# A nanobody against a VOC domain-containing protein

The target is a VOC domain-containing protein from the Terrabacteria group.

Target sequence: MATARIGSITLDCDDPVALADFWSAMLDGVVTHTTERYACVRAGSLVLTALRVPDHRPPEWPGGAVPKQMHLDLVVADLDDGAAEAVRLGARLSPEQFAPELCRVLFDPAGHPFCVCLDREPF

Starting nanobody, numbered sequentially along its chain: QVQLQESGGGLVQAGGSLRLSCAASGSNFSNAQMGWYRQAPGKQREFVAISLGDLTLYAGSVKGRFTISRDNAKNTVYLQMNSLEPEDTAVYYCNVNTSRGNYWGQGTQVTVSA

This is the structural model for those sequences.
């Protein structure tokens, strides 16, 4: 029996509604709660919480003064189509790419890096 | 000072073709992400195409009809637009995105008549 289960993953931002709208569209999810300080997105068993924080400083990747420490890896059927749709929805394609035949690095509207990847182990 | 100059816009009948050019100056952009966005009247600016190294991405609405290419020696990005439709009518903006800055051109009008 596990001690805990994952309730949500929280993403800091300056605009919870905009970030939640992006992730709900990206994951075919539903915005379930909205307040002035946060908005929640449910996509299957995953809950993402977009949390307004004062003086939000987007992480940088690769490296930088505010380095990324966590990111989401999203599985897509096609890398180009997945990356293009993310950009259409408001993501920004990273000018730096590592292993672009397998994954593409983007930033969400709050500046958090994430990847769209082909299905492969350990996924 | 970074400057972007679009050219090649105009009026064309549906089914026709145009080629847009964007010349960048003020820095070397051979490793930069270069691309095209467009804005139709009453709509938000939308993504059209991106070139980054060997990677090219297209909005679903233009895939198969538009081709982005670049000439790094000339700091220039191109958009070949074929099989144009009235829905492609918009101001087209050149974009250069680097770690140092995100730069936009002034835009060029493309009008596709039925």

All structures and binding outcomes here are computed predictions, not laboratory measurements.

## CDR2 and the neighbouring loops

Round 1 makes four substitutions in the starting nanobody: N28→D, A32→S, L52→G and N102→D. Taken as a whole, the variant is predicted to bind less tightly than the starting design, which remains the incumbent, or best design so far. Binder L52, in CDR2, rests against target P95, and glycine has no side chain to keep that contact. The pose shifts, and the hydrogen bond from binder Q33 moves from the backbone of target L93 to that of S94. The other substituted positions make no lasting contact, so the lost leucine is the likeliest cause.

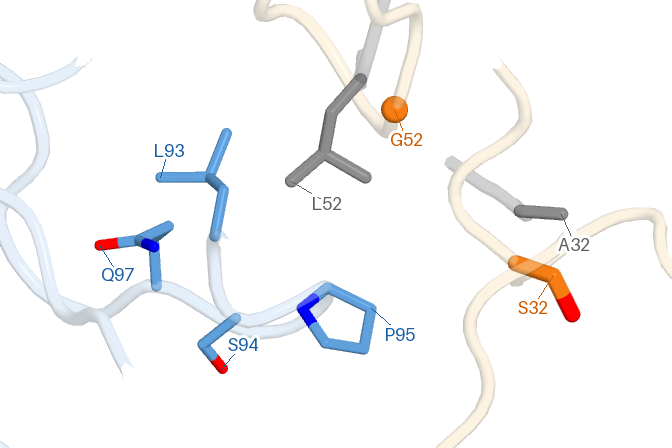
L52→G and A32→S near target L93, S94, P95 and Q97, with old side chains in gray, new ones in orange and target residues in blue. Dashes in these pictures mark polar contacts in a single prediction; the text goes by what most predictions agree on, which may be fewer bonds.

Round 2 pairs Q33→N in CDR1 with N97→H in CDR3. For this pair, predicted binding is much lower. Binder Q33 packs against target L93 and hydrogen-bonds to its backbone, while binder N97 only grazes the same loop. Asparagine keeps the amide of glutamine with a shorter reach, but the variant has no reliable pose, so its contacts cannot explain the loss.

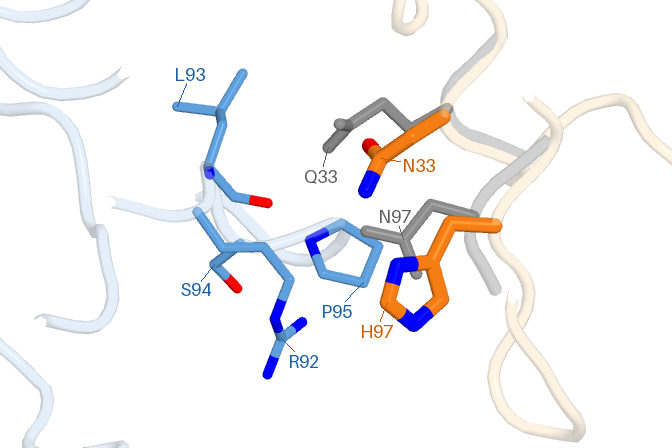
N97→H and Q33→N, overlaid on the earlier pose, beside target R92, L93, S94 and P95.

Round 3 tries L52→Y and L57→V. With these, modelled binding weakens sharply, and no dependable pose emerges. In the incumbent, binder L57 spans target D80 and A83, on a helix, and L93, on the adjoining loop. Valine may be too short for that span, or tyrosine too bulky beside target P95.

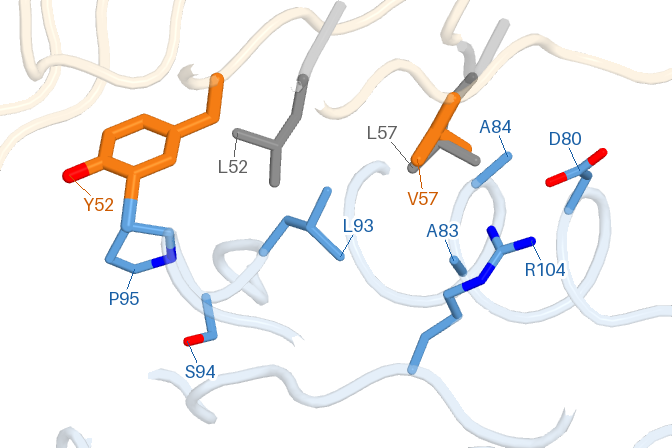
L52→Y and L57→V with target D80, A83, L93 and P95.

Round 4 combines L55→I and L57→E. Versus the incumbent, this variant is expected to be a far weaker binder, and its placement is uncertain. Binder L55 ordinarily lies against R104 on a target strand. Isoleucine keeps that position nonpolar, whereas glutamate at 57 would bring a negative charge close to target D80, a plausible source of repulsion.

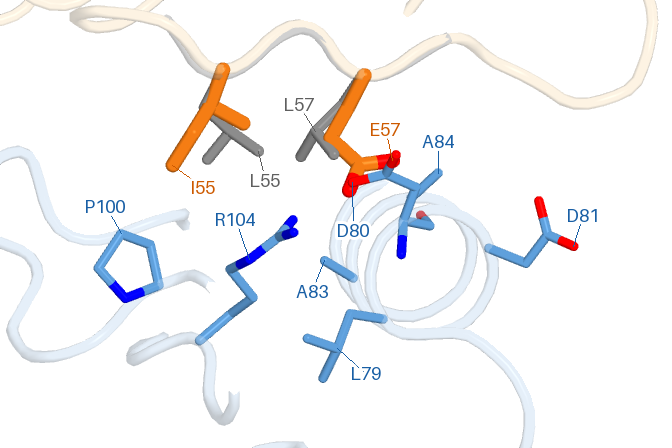
L55→I and L57→E, overlaid on the earlier pose, near target D80, D81, A83 and R104.

Round 5 brings together L52→Y and L55→I. Given these, the model would expect greatly diminished binding. The leucines they replace touch target P95 and R104, and the variant finds no convincing pose. Both tyrosine variants fare badly, which suggests limited room at 52, although neither tests tyrosine alone.

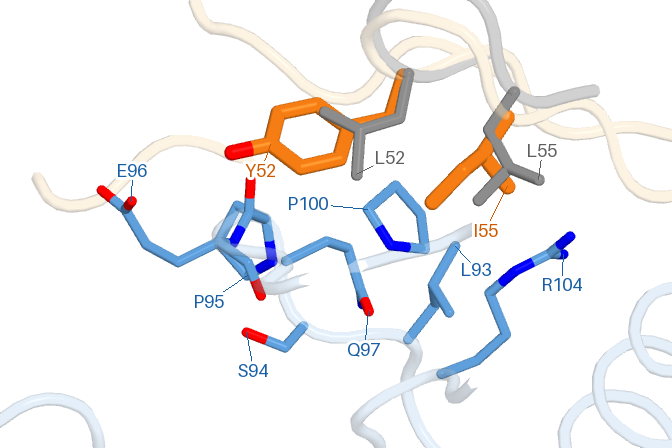
L52→Y and L55→I, overlaid on the earlier pose, near target L93, P95, Q97 and R104.

## Around the target's L93–P95 loop

Round 6 introduces Q33→A, L52→V, L55→I and Y58→E. Taken together, these are predicted to make the nanobody bind less tightly than the incumbent. In a shifted pose, binder V52 touches target L93 as well as P95, and I55 touches target Q97 as well as R104. Alanine at 33, however, gives up both the packing and the hydrogen bond to target L93, which may outweigh those gains. Binder position 58 merely brushes target A84 before and after.

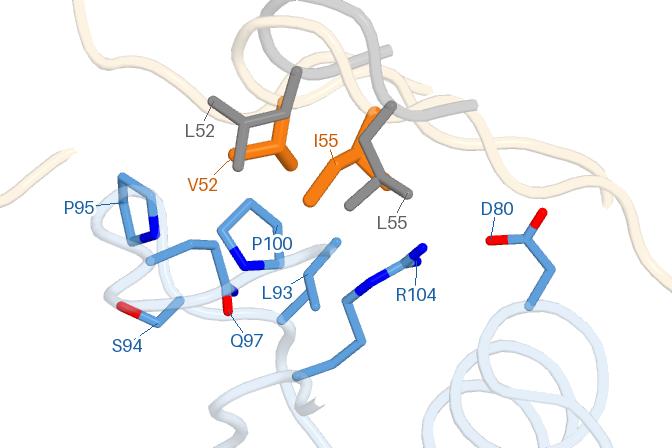
L52→V and L55→I with target L93, P95, Q97 and R104.

Round 7 tests I50→Q, L52→T and L55→F. For this trio, computed binding is far lower, with no trustworthy pose. Binder I50 and L52 cover the nonpolar target residues V87 and P95. Polar replacements may suit those surfaces poorly, though the larger ring at 55 could also contribute.

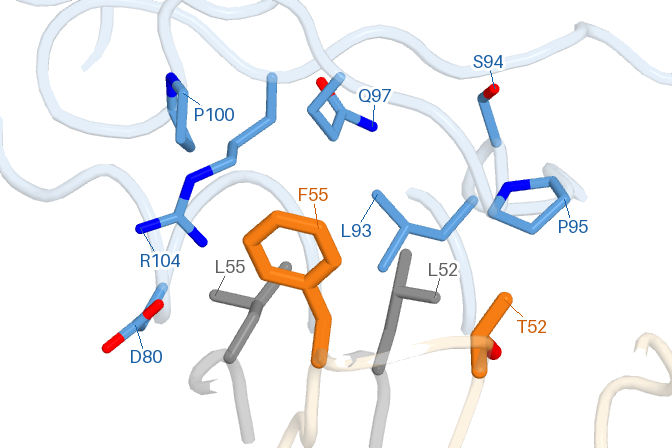
L55→F and L52→T near target L93, P95, Q97 and R104.

Round 8 makes N31→M, L52→V, L55→I and N97→H. With these, predicted binding improves, and the variant becomes the incumbent. Binder M31 reaches target P95 and E96, where asparagine had no lasting contact. V52 adds target L93 to its contact with P95, I55 adds target L93 and Q97 to R104, and H97 settles against target R92. Binder Q33 stops packing against target L93 but keeps its hydrogen bond. Broader coverage of the loop probably helps, although no single substitution can take the credit.

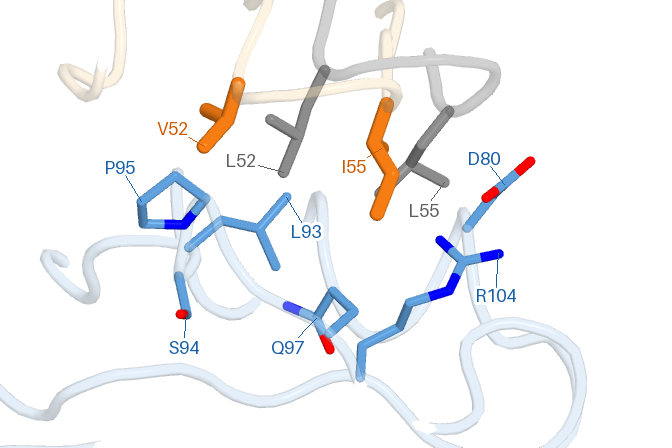
L52→V and L55→I beside target L93, S94, P95, Q97 and R104.

Round 9 applies Q33→N and N102→R. Versus the incumbent, this variant is predicted to be the stronger binder, and both substitutions are carried forward. Binder N33 preserves the backbone hydrogen bond and packs against target R92 and L93, where glutamine lay against V87 and R92. Binder R102 only skims target G90, and framework residue F47 loses contact with target A84. The design now contains both substitutions from round 2, so their effect appears to depend on the residues around them.

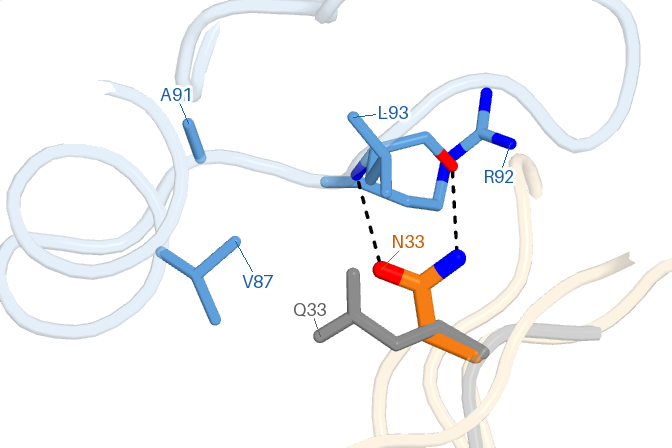
Q33→N with target V87, A91, R92 and L93.

Round 10 tries I55→M, L57→E and T98→I. Given these, the model would expect much poorer binding, and it cannot place the variant reliably. In the incumbent, binder I55 contacts target L93 and R104, L57 lies along target D80, A83 and A84, and T98 hardly meets the target. As in round 4, a carboxylate beside the acidic end of the helix is a reasonable suspect.

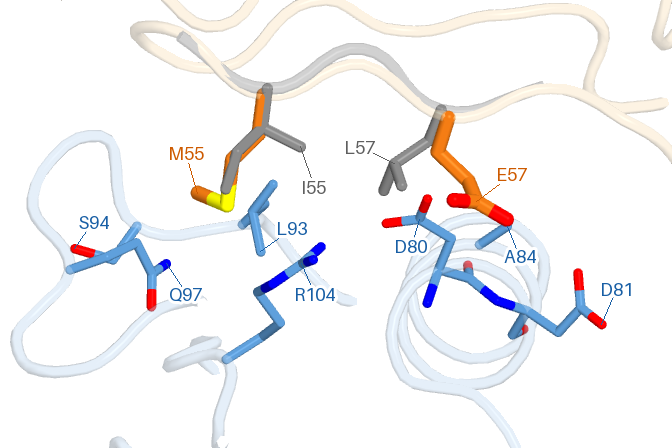
L57→E and I55→M, overlaid on the earlier pose, near target D80, D81, A84, L93 and R104.

Round 11 pairs V52→F with H97→M. This variant is expected to bind far less tightly than the incumbent, and its pose is unresolved. Binder V52 fits against target L93 and P95, where a phenyl ring may be too large, as tyrosine seemed to be. Replacing the histidine that lies against target R92 is another possible cost.

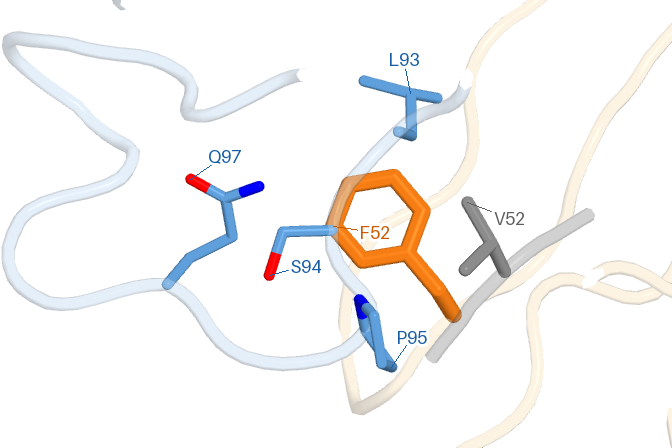
V52→F beside target L93, S94, P95 and Q97.

## CDR2 and CDR3 across the helix and loops

Round 12 combines L57→F, Y58→L and T98→V. For this combination, predicted binding is much lower. Binder F57 keeps target D80 and A83 but trades A84 for L93, while L58 loses the faint contact with A84 and V98 still only grazes target R92. Elsewhere, binder F47 loses target V87 and I55 loses target R104. The larger ring at 57 may disturb the packing on either side.

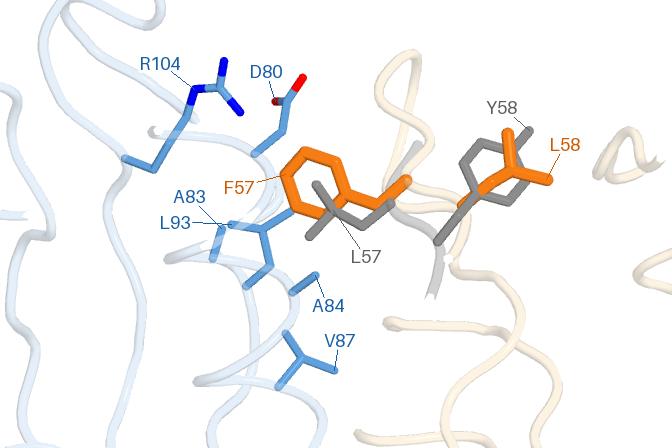
L57→F and Y58→L with target D80, A83, A84, V87 and L93.

Round 13 introduces G53→V, Y58→F and S99→R. With these, modelled binding improves, giving a new incumbent. Binder V53 packs against target P95, which glycine scarcely touched. Binder S99 only brushed target R92, but arginine reaches another target loop, hydrogen-bonding to the backbone of P58 and lying against E60. That acidic neighbourhood should suit a long, positive side chain. Binder F58, like the tyrosine, just grazes target A84, so the gain probably comes from 53, 99 or both.

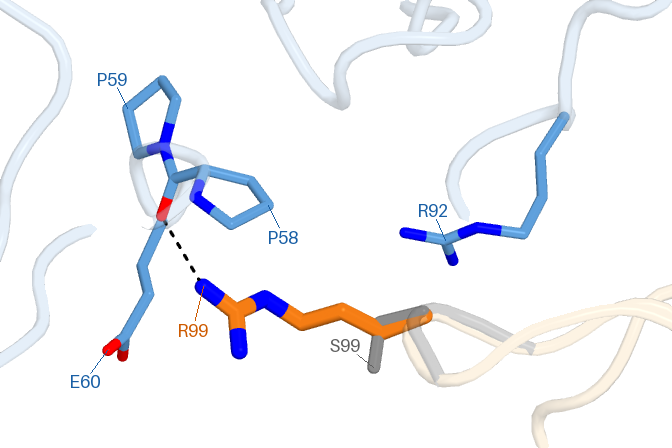
S99→R with target P58, P59, E60 and R92.

Round 14 tests V53→I, H97→Y and T98→R. Versus the incumbent, this variant is predicted to be a much weaker binder, with no credible pose. All three side chains grow, at sites where binder V53 already meets target P95 and H97 meets target R92. Crowding is possible, as is repulsion between the new arginine and target R92.

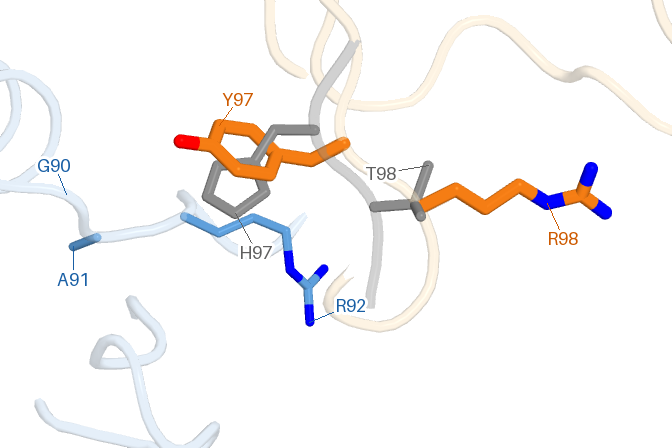
H97→Y and T98→R, overlaid on the earlier pose, near target G90, A91 and R92.

Round 15 makes N33→L, L57→P and R99→K. Given these, the model would expect severely diminished binding, and the pose is undetermined. Leucine cannot make the side-chain hydrogen bond from 33 to target L93. Proline constrains the binder's backbone where L57 met the helix, and lysine may not reproduce arginine's hold on target P58. Any of these could be responsible.

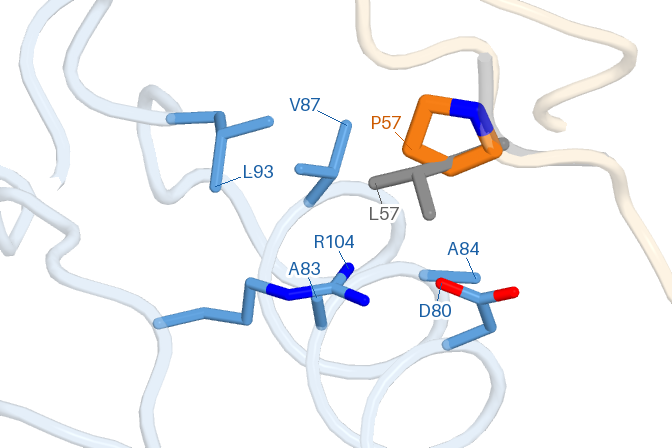
L57→P, overlaid on the earlier pose, beside target D80, A83, A84 and V87.

Round 16 pairs I55→D with T98→Q. The variant is predicted to bind much less tightly than the incumbent. Binder D55 keeps contact with target L93 and gains a salt bridge to R104, while Q98 still hardly touches target R92. In the framework, Y37 gains a hydrogen bond to the backbone of target V87 and F47 regains target A84, but I50 loses V87 and K63 switches its salt bridge from target D81 to D80. The contacts do not clearly explain so large a drop, though stripping water from a carboxylate beside a leucine may cost more than the new salt bridge repays.

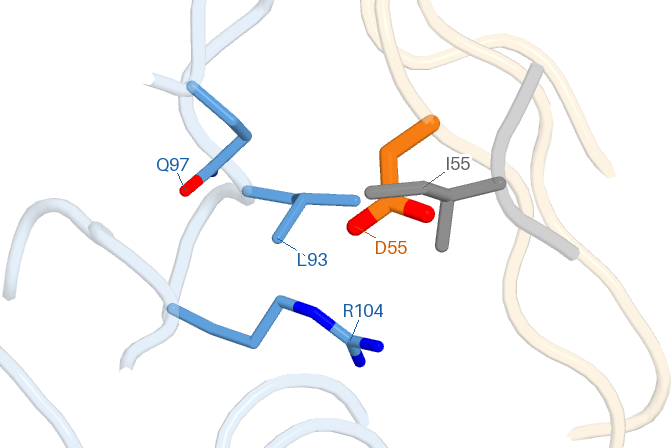
I55→D with target L93, Q97 and R104.

Round 17 tries V52→I, L57→A, T98→Y and R102→M. For this set, computed binding is far lower, and no firm pose is found. Alanine is probably too small to cover target D80, A83 and A84 as leucine does. Isoleucine also adds bulk against target L93 and P95, while binder positions 98 and 102 have only marginal contacts to lose.

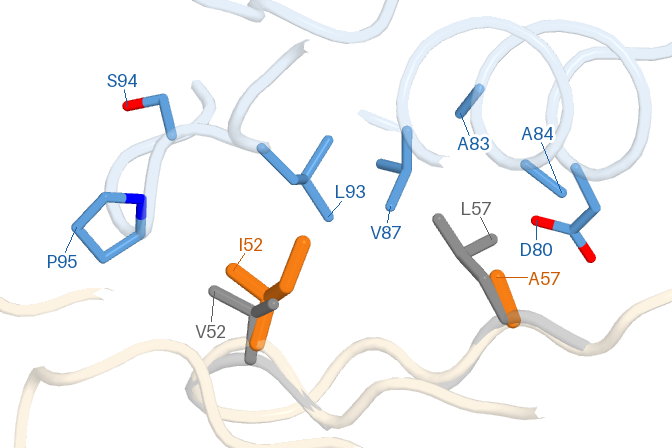
L57→A and V52→I, overlaid on the earlier pose, near target D80, A83, A84, L93 and P95.

Round 18 combines N33→K and I55→W. With these, predicted binding weakens greatly, and the variant cannot be placed with confidence. Both original residues contact target L93. Lysine would replace a short amide with a long positive side chain near target R92, and tryptophan may crowd the site that isoleucine occupies.

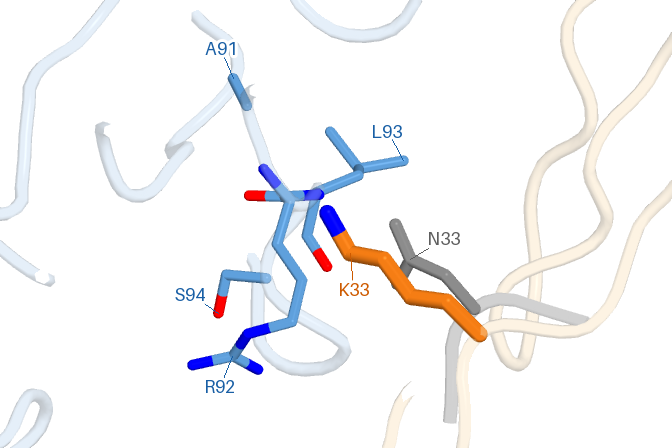
N33→K, overlaid on the earlier pose, beside target A91, R92, L93 and S94.

## What the target wants from a binder

The best design overall comes from round 13 and carries the substitutions of rounds 8, 9 and 13. It is predicted to bind far better than the starting nanobody, with a confidently modelled interface.

Final sequence: QVQLQESGGGLVQAGGSLRLSCAASGSNFSMANMGWYRQAPGKQREFVAISVVDITLFAGSVKGRFTISRDNAKNTVYLQMNSLEPEDTAVYYCNVHTRRGRYWGQGTQVTVSA

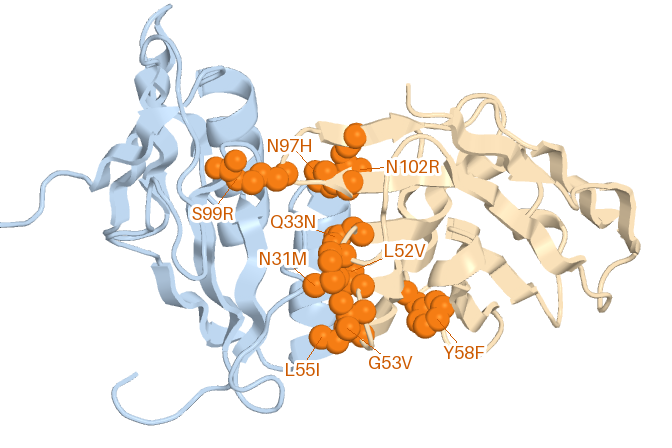
The whole final complex, with the target in pale blue, the binder in pale orange and side chains that differ from the start as orange spheres.

The predictions favor moderately sized nonpolar side chains around target L93 and P95, supplied by binder M31, V52, V53 and I55. They also favor a side-chain amide at binder position 33, where asparagine hydrogen-bonds to the backbone of target L93.

Along the target helix, binder F47 covers V87 and R88, I50 covers V87, and K63 forms a salt bridge with D81. Leucine is the preferred residue at binder position 57, against target D80, A83 and A84, since every variant replacing it is predicted to bind much worse. In CDR3, the predictions favor histidine at 97 against target R92, and arginine at 99 reaching target P58 and E60.

They disfavor aromatic rings at binder positions 52 and 55, acidic residues at 55 and 57, and loss of the amide at 33. Every variant that replaces binder T98 also fares poorly, although its slight contact does not explain why. Because each round changes several residues, these preferences are inferences from combinations, and a substitution that disappoints in one setting can belong to a better design in another.